The target is the PHD finger protein ALFIN-LIKE from Lolium, with the sequence: MSKVHAAFKEFQHRRDGLIKALTANLDTIIEEAKKIGKETPYDQRKCLWGLEDKSWELRHAEYPCSEAPPQPEPLPPFEEGMSLIEWTRIVADFSYAWLATFSAYLSSSFTLEERKELLKEIRTLPLMRDVVVLEDKYTS

The starting nanobody, numbered sequentially rather than by an antibody scheme, is: EVQLVESGGGLVQAGGSLGLSCSASGLSSSTIYSGWYRQAPGKQREFVARIFRGDYITYADTVKGRFTISRDNAKNTVYLQMNSLKPEDTAVYYCSSLTYSGEQYWGQGTLVTVSS

Predicted starting complex, target first:
Amino acid sequence: MSKVHAAFKEFQHRRDGLIKALTANLDTIIEEAKKIGKETPYDQRKCLWGLEDKSWELRHAEYPCSEAPPQPEPLPPFEEGMSLIEWTRIVADFSYAWLATFSAYLSSSFTLEERKELLKEIRTLPLMRDVVVLEDKYTS
Amino acid sequence: EVQLVESGGGLVQAGGSLGLSCSASGLSSSTIYSGWYRQAPGKQREFVARIFRGDYITYADTVKGRFTISRDNAKNTVYLQMNSLKPEDTAVYYCSSLTYSGEQYWGQGTLVTVSS
């Protein structure tokens, strides 16, 4: 397996975990997000991570430091008037942004051609924000 | 060809304000976010602010309440209004955009110097 193919598989697995969190397991994620207010300290907020085994987990936010790998944006609070669909799309965009930057971090030694090939493969995937809102759970 | 061009940098006294802008050209894909990062001499580049599709905004804790990110989609321009500036804000400020194709683009940077 080429290193580009291996990197794309890891991207897909972490993406699959994040999609599962925002679809099948959304109720769990929402319950954690309901604990977040404007006054919640940064290190008590949670970040949604996709894992190599296609699972997900919530981790406490850590203050940025130069040695740390990229961290997902912490889950946003529910704002007055914000729908579940709107909130879920925000988290999907946070997750994709993290996937892209984390993948770049892991592939920092790739040549330009290897990086171009990886991005070509990533472009074949549907946008997360579109995939996570196709579930029937948003219908009344 | 994608180009991000920052402008508005300069020298300002502590407590002062400065507005930065970032003009984008050549972006053919939808963006996930546009944002600002900064790099002080001898330090690694750090996140400052991001504005996501749909106008959701996030800030680094060190700038919250002092900096405001905004954008004008008609002009393909992202702004960073910096108020209550401190000497610690001295850095080269970089504009960045992440597209749905997974590509991240960077500007060449604009220097902000905050004197005490």

All structures and binding outcomes described here are computed predictions, not measurements.

The first trial, F52R, replaces a phenylalanine in the binder's CDR2 that rests against target residues Glu73, Asp93 and Phe94. In predicted binding, the F52R variant is severely impaired. No reliable binding arrangement emerges, so the reason can only be surmised: despite the two nearby acids, a flexible, charged chain seems a poor substitute for an aromatic ring. The starting design remains the incumbent, the best design so far.

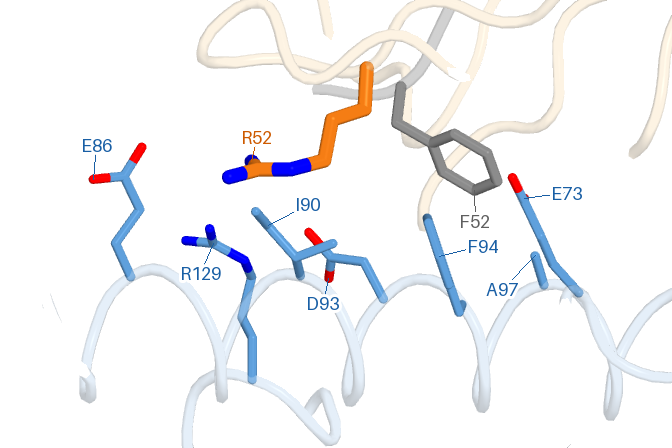
F52R near target Glu73, Asp93 and Phe94, with the old side chain in gray, the new one in orange and target residues in blue. Throughout, dashed lines are the polar contacts of just the one model drawn; the text counts only contacts that most of the models share.

The next trial, F52S, exchanges the same ring, lying on target Glu73, Asp93 and Phe94, for a small polar side chain. The variant's modelled affinity is far lower than the incumbent's. Ser52 only grazes target Phe94, and although binder Tyr100 gains contact with target Asp93, serine is probably too short to cover the surface that the ring occupied.

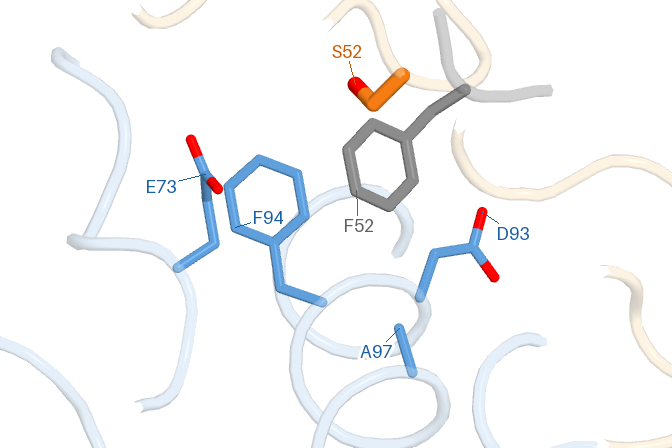
F52S with target Glu73, Asp93, Phe94 and Ala97.

In CDR3, G102E adds an acidic side chain to Gly102, whose backbone forms a hydrogen bond with target Tyr96. G102E is predicted to leave the nanobody binding less tightly. Glu102 reaches target Phe11, Tyr96, Ala100, Leu119 and Ile122, and binder Ser101 gains a backbone hydrogen bond to target Arg123, but the glycine's bond is lost. The pocket is largely hydrophobic, so the cost of removing a carboxylate from water likely outweighs the added packing.

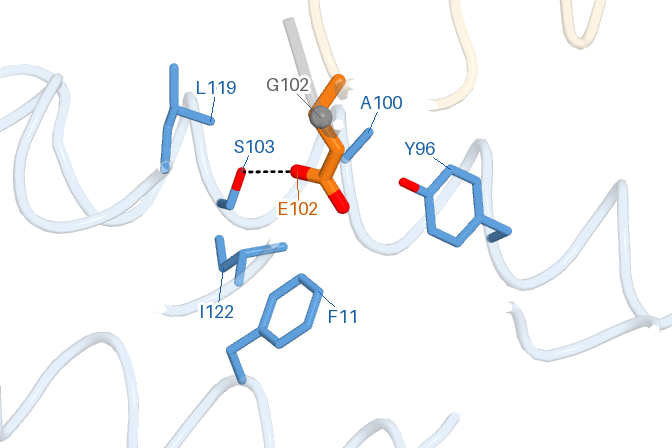
G102E among target Phe11, Tyr96, Ala100, Leu119 and Ile122.

F52Y adds a hydroxyl to the CDR2 ring that contacts target Glu73, Asp93 and Phe94. As far as computed binding goes, F52Y is beneficial, and the variant becomes the incumbent. Tyr52 retains those contacts and forms a hydrogen bond with Glu73. The gain plausibly comes from giving the carboxylate a polar partner without sacrificing aromatic packing.

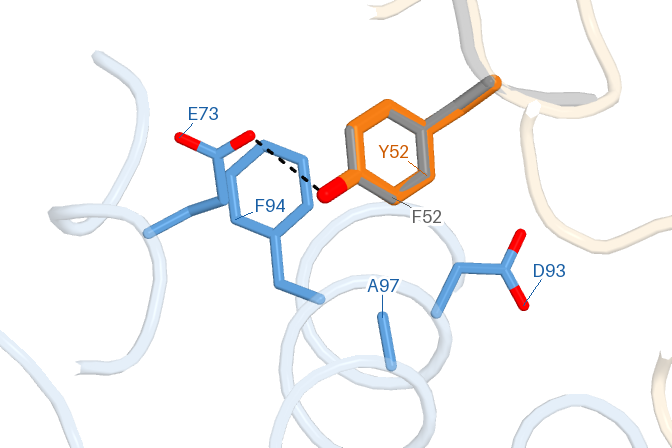
F52Y beside target Glu73, Asp93, Phe94 and Ala97.

On this background, T58V substitutes a methyl group for the hydroxyl of CDR2 Thr58, a residue that hydrogen-bonds to target Glu73 and lies against both Glu73 and Phe94. In terms of predicted binding, the variant is essentially unchanged, and Thr58 stays. Val58 preserves the packing without the hydrogen bond, while binder Arg53 gains contact with target Arg129. The bond may contribute little because binder Arg50 and Tyr52 already engage Glu73.

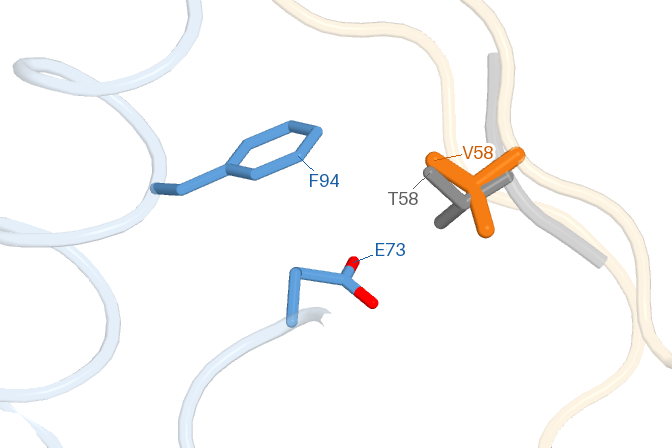
T58V next to target Glu73 and Phe94.

G102I places a branched hydrocarbon on the CDR3 glycine, which so far offers only its backbone hydrogen bond to target Tyr96. The variant's expected affinity is higher than the incumbent's, and G102I is carried forward with F52Y. Ile102 gives up that bond but nestles against target Phe11, Tyr96, Ala100 and Leu119. Nearby, binder Tyr100 gains packing with target Asp93, and binder Ser101 trades its packing against target Arg123 for a backbone hydrogen bond. Since glutamate reaches much the same pocket with the opposite result, the nonpolar character of isoleucine probably accounts for the benefit.

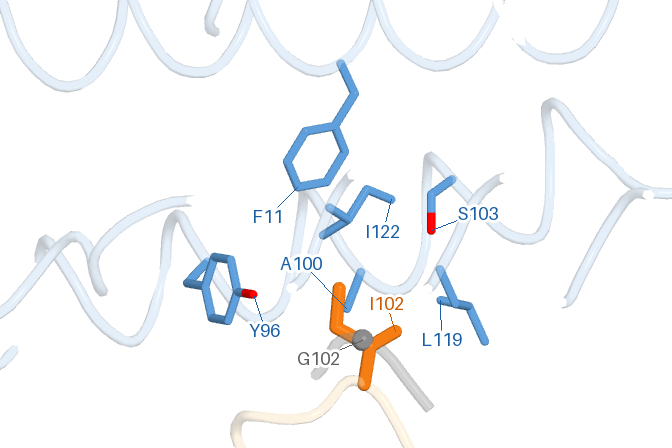
G102I among target Phe11, Tyr96, Ala100 and Leu119.

R50Y puts a tyrosine in place of CDR2 Arg50, which forms a salt bridge with target Glu73. In the prediction, R50Y leaves the nanobody binding far less tightly. Tyr50 finds no lasting contact, the binder shifts on the target, and binder Tyr52 and Thr58 lose touch with target Asp93 and Phe94, respectively. The charge pair therefore seems to help hold CDR2 in position.

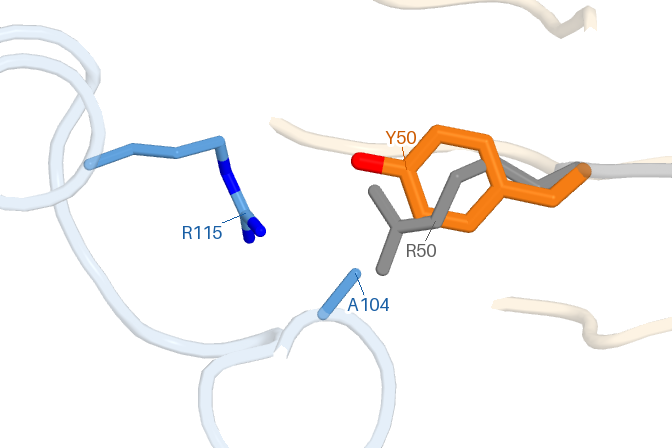
R50Y with target Ala104 and Arg115, the incumbent superposed on the variant's pose.

S101D introduces a negative charge at CDR3 Ser101, whose link to target Arg123 is a backbone hydrogen bond. For modelled binding, S101D is about neutral, and the serine is retained. Asp101 makes the same bond and no salt bridge with the arginine. An interaction made through the backbone presumably depends little on which side chain is attached.

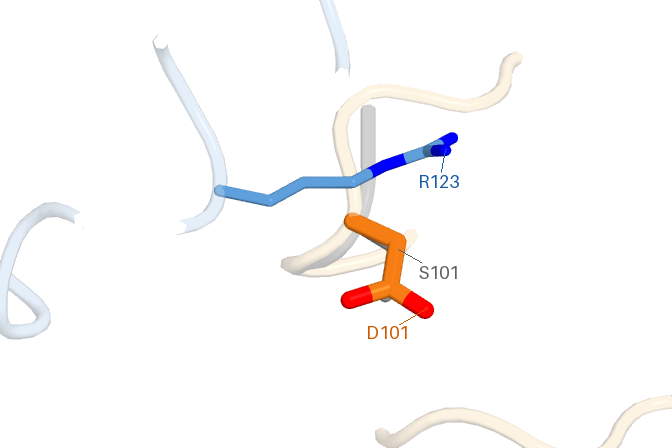
S101D beside target Arg123.

I102L moves the branch point of the side chain that sits against target Phe11, Tyr96, Ala100 and Leu119. The variant's computed binding is much the same, so the incumbent stands. Leu102 keeps these contacts except the one with Leu119, which suggests that the pocket accepts an aliphatic group of this size without demanding an exact shape.

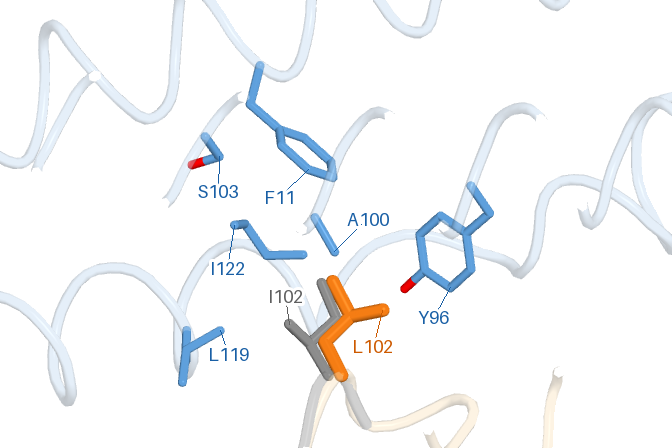
I102L with target Phe11, Tyr96, Ala100 and Leu119.

Y52N substitutes a short amide for binder Tyr52, which hydrogen-bonds to target Glu73 and lies across Glu73, Asp93 and Phe94. Compared with the incumbent, the variant has a much lower predicted affinity. Asn52 merely brushes target Ile90 and Phe94, and the losses elsewhere include the contacts of binder Gln44 with target Ser66 and binder Thr58 with target Phe94. As with serine, a capacity for hydrogen bonding apparently cannot replace the reach and surface of a ring.

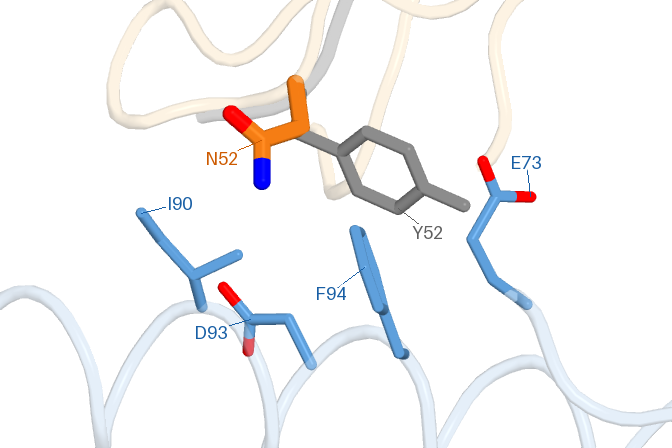
Y52N near target Glu73, Ile90, Asp93 and Phe94.

Y52R sets a long, basic side chain where the same tyrosine meets target Glu73, Asp93 and Phe94. Y52R is expected to leave the nanobody holding the target far more weakly. Arg52 does form a salt bridge with Glu73 and touches Phe94, but the Asp93 contact disappears. Binder Gln44 and Thr58 also lose their packing against target Ser66 and Glu73, respectively, and binder Asp61 loses a hydrogen bond to target Tyr63. Together with F52R, this implies that aromatic shape matters more here than complementary charge.

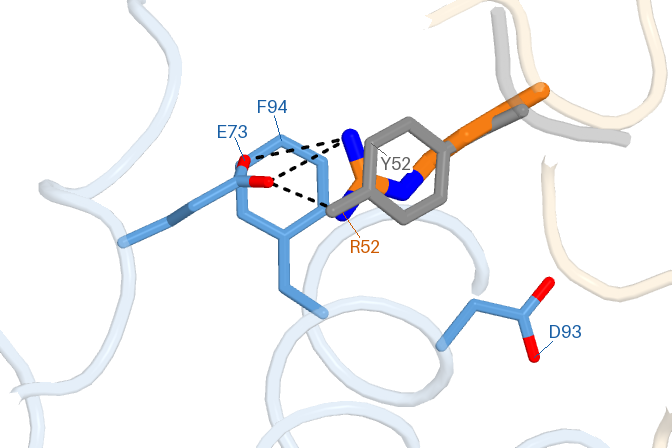
Y52R with target Glu73, Asp93 and Phe94.

I102K brings a positive charge to the position where isoleucine contacts target Phe11, Tyr96, Ala100 and Leu119. Where predicted binding is concerned, I102K is strongly detrimental. The variant cannot be placed on the target with confidence, so its contacts are unknown. A likely explanation, consistent with G102E, is that this hydrophobic pocket disfavors charge of either sign.

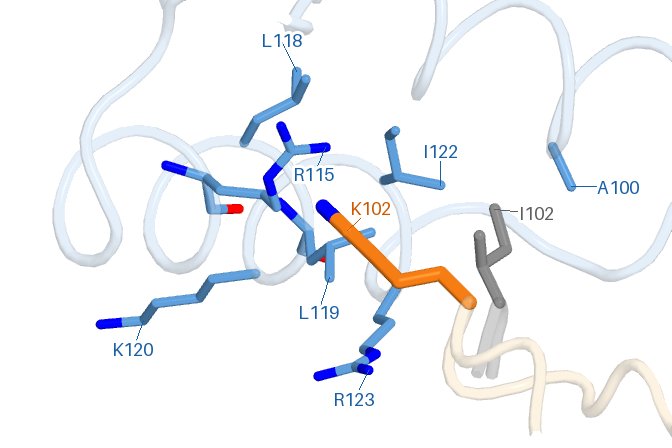
I102K, superposed on the incumbent's pose, near target Ala100, Leu119, Ile122 and Arg123.

Y56F removes the hydroxyl from CDR2 Tyr56, which leans on target Pro76, Ile90 and Phe94. In modelled binding, the Y56F variant is practically unchanged, and the mutation is not adopted. Phe56 touches the same residues, so the ring, rather than its hydroxyl, appears to do the work on this nonpolar patch.

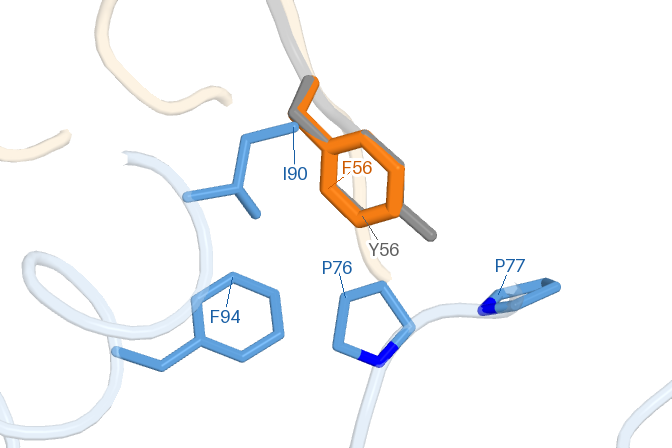
Y56F beside target Pro76, Pro77, Ile90 and Phe94.

Y100H installs a smaller ring at CDR3 Tyr100. The tyrosine hydrogen-bonds to target Asp93 and Arg129, makes a backbone hydrogen bond to target Tyr96, and fits against all of these and Leu127. The variant's computed affinity is lower than the incumbent's. His100 retains only the backbone bond and the Leu127 contact, and new packing of binder Asp61 on target Tyr63 and binder Ile102 on target Ile122 does not compensate. Histidine is probably too short to bridge Asp93 and Arg129.

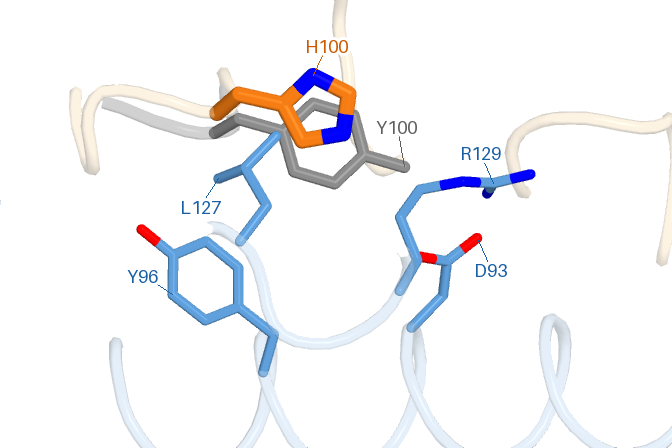
Y100H among target Asp93, Tyr96, Leu127 and Arg129.

In CDR1, Y33D replaces Tyr33, which covers target Ala97, with a small acid. According to the prediction, Y33D leaves the nanobody binding much less tightly. The binder adopts a different pose, in which Asp33 forms a salt bridge with target Arg115. A carboxylate likely suits the nonpolar surface at Ala97 poorly, and the new bridge belongs to a rearranged interface rather than adding to the existing one.

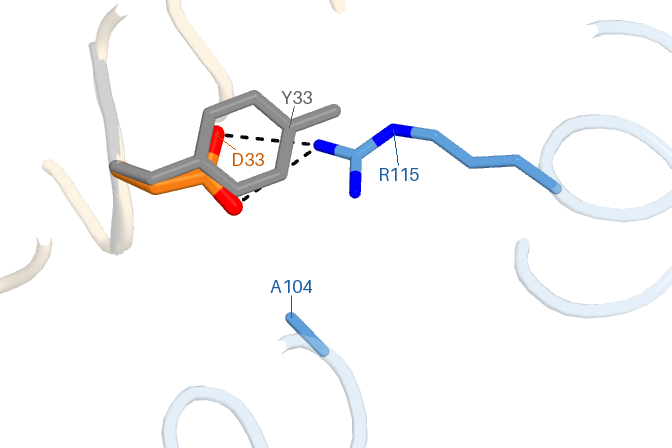
Y33D with target Ala104 and Arg115, the incumbent superposed on the variant's pose.

The best design overall is thus F52Y/G102I, which has a confidently modelled interface and is predicted to bind far better than the starting nanobody. Its sequence is: EVQLVESGGGLVQAGGSLGLSCSASGLSSSTIYSGWYRQAPGKQREFVARIYRGDYITYADTVKGRFTISRDNAKNTVYLQMNSLKPEDTAVYYCSSLTYSIEQYWGQGTLVTVSS

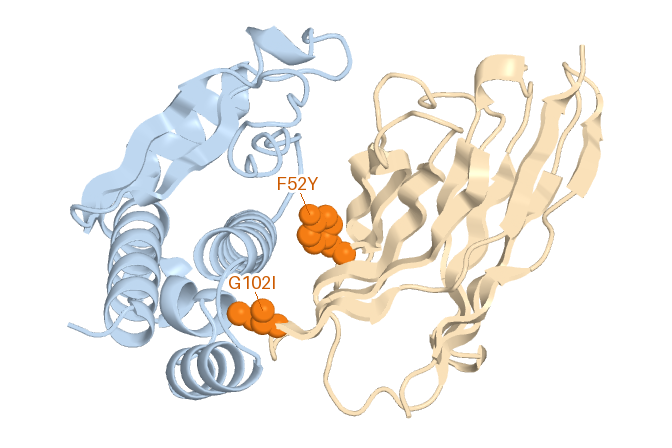
The whole final complex, with the target in pale blue, the binder in pale orange and the F52Y/G102I side chains as orange spheres.

Taken together, the predictions favor a binder that grips this target through both CDR2 and CDR3. In CDR2, they favor an arginine at position 50 to pair with target Glu73, and an aromatic ring at position 52 over target Asp93 and Phe94, preferably tyrosine, which also hydrogen-bonds to Glu73. In CDR3, they favor a tyrosine at position 100 to span target Asp93 and Arg129, and isoleucine or leucine at position 102 to fill the pocket lined by target Phe11, Tyr96 and Ala100. In CDR1, tyrosine at position 33, over target Ala97, is much preferred to aspartate. Other binder positions allow some latitude: tyrosine or phenylalanine at 56, threonine or valine at 58, and serine or aspartate at 101.

The predictions disfavor small polar residues or arginine at position 52, charge at position 102, histidine at position 100 and loss of the Arg50 salt bridge. They also argue against trading a well-seated aromatic ring for a charge, since the salt bridges gained at positions 33 and 52 both accompany much weaker predicted binding.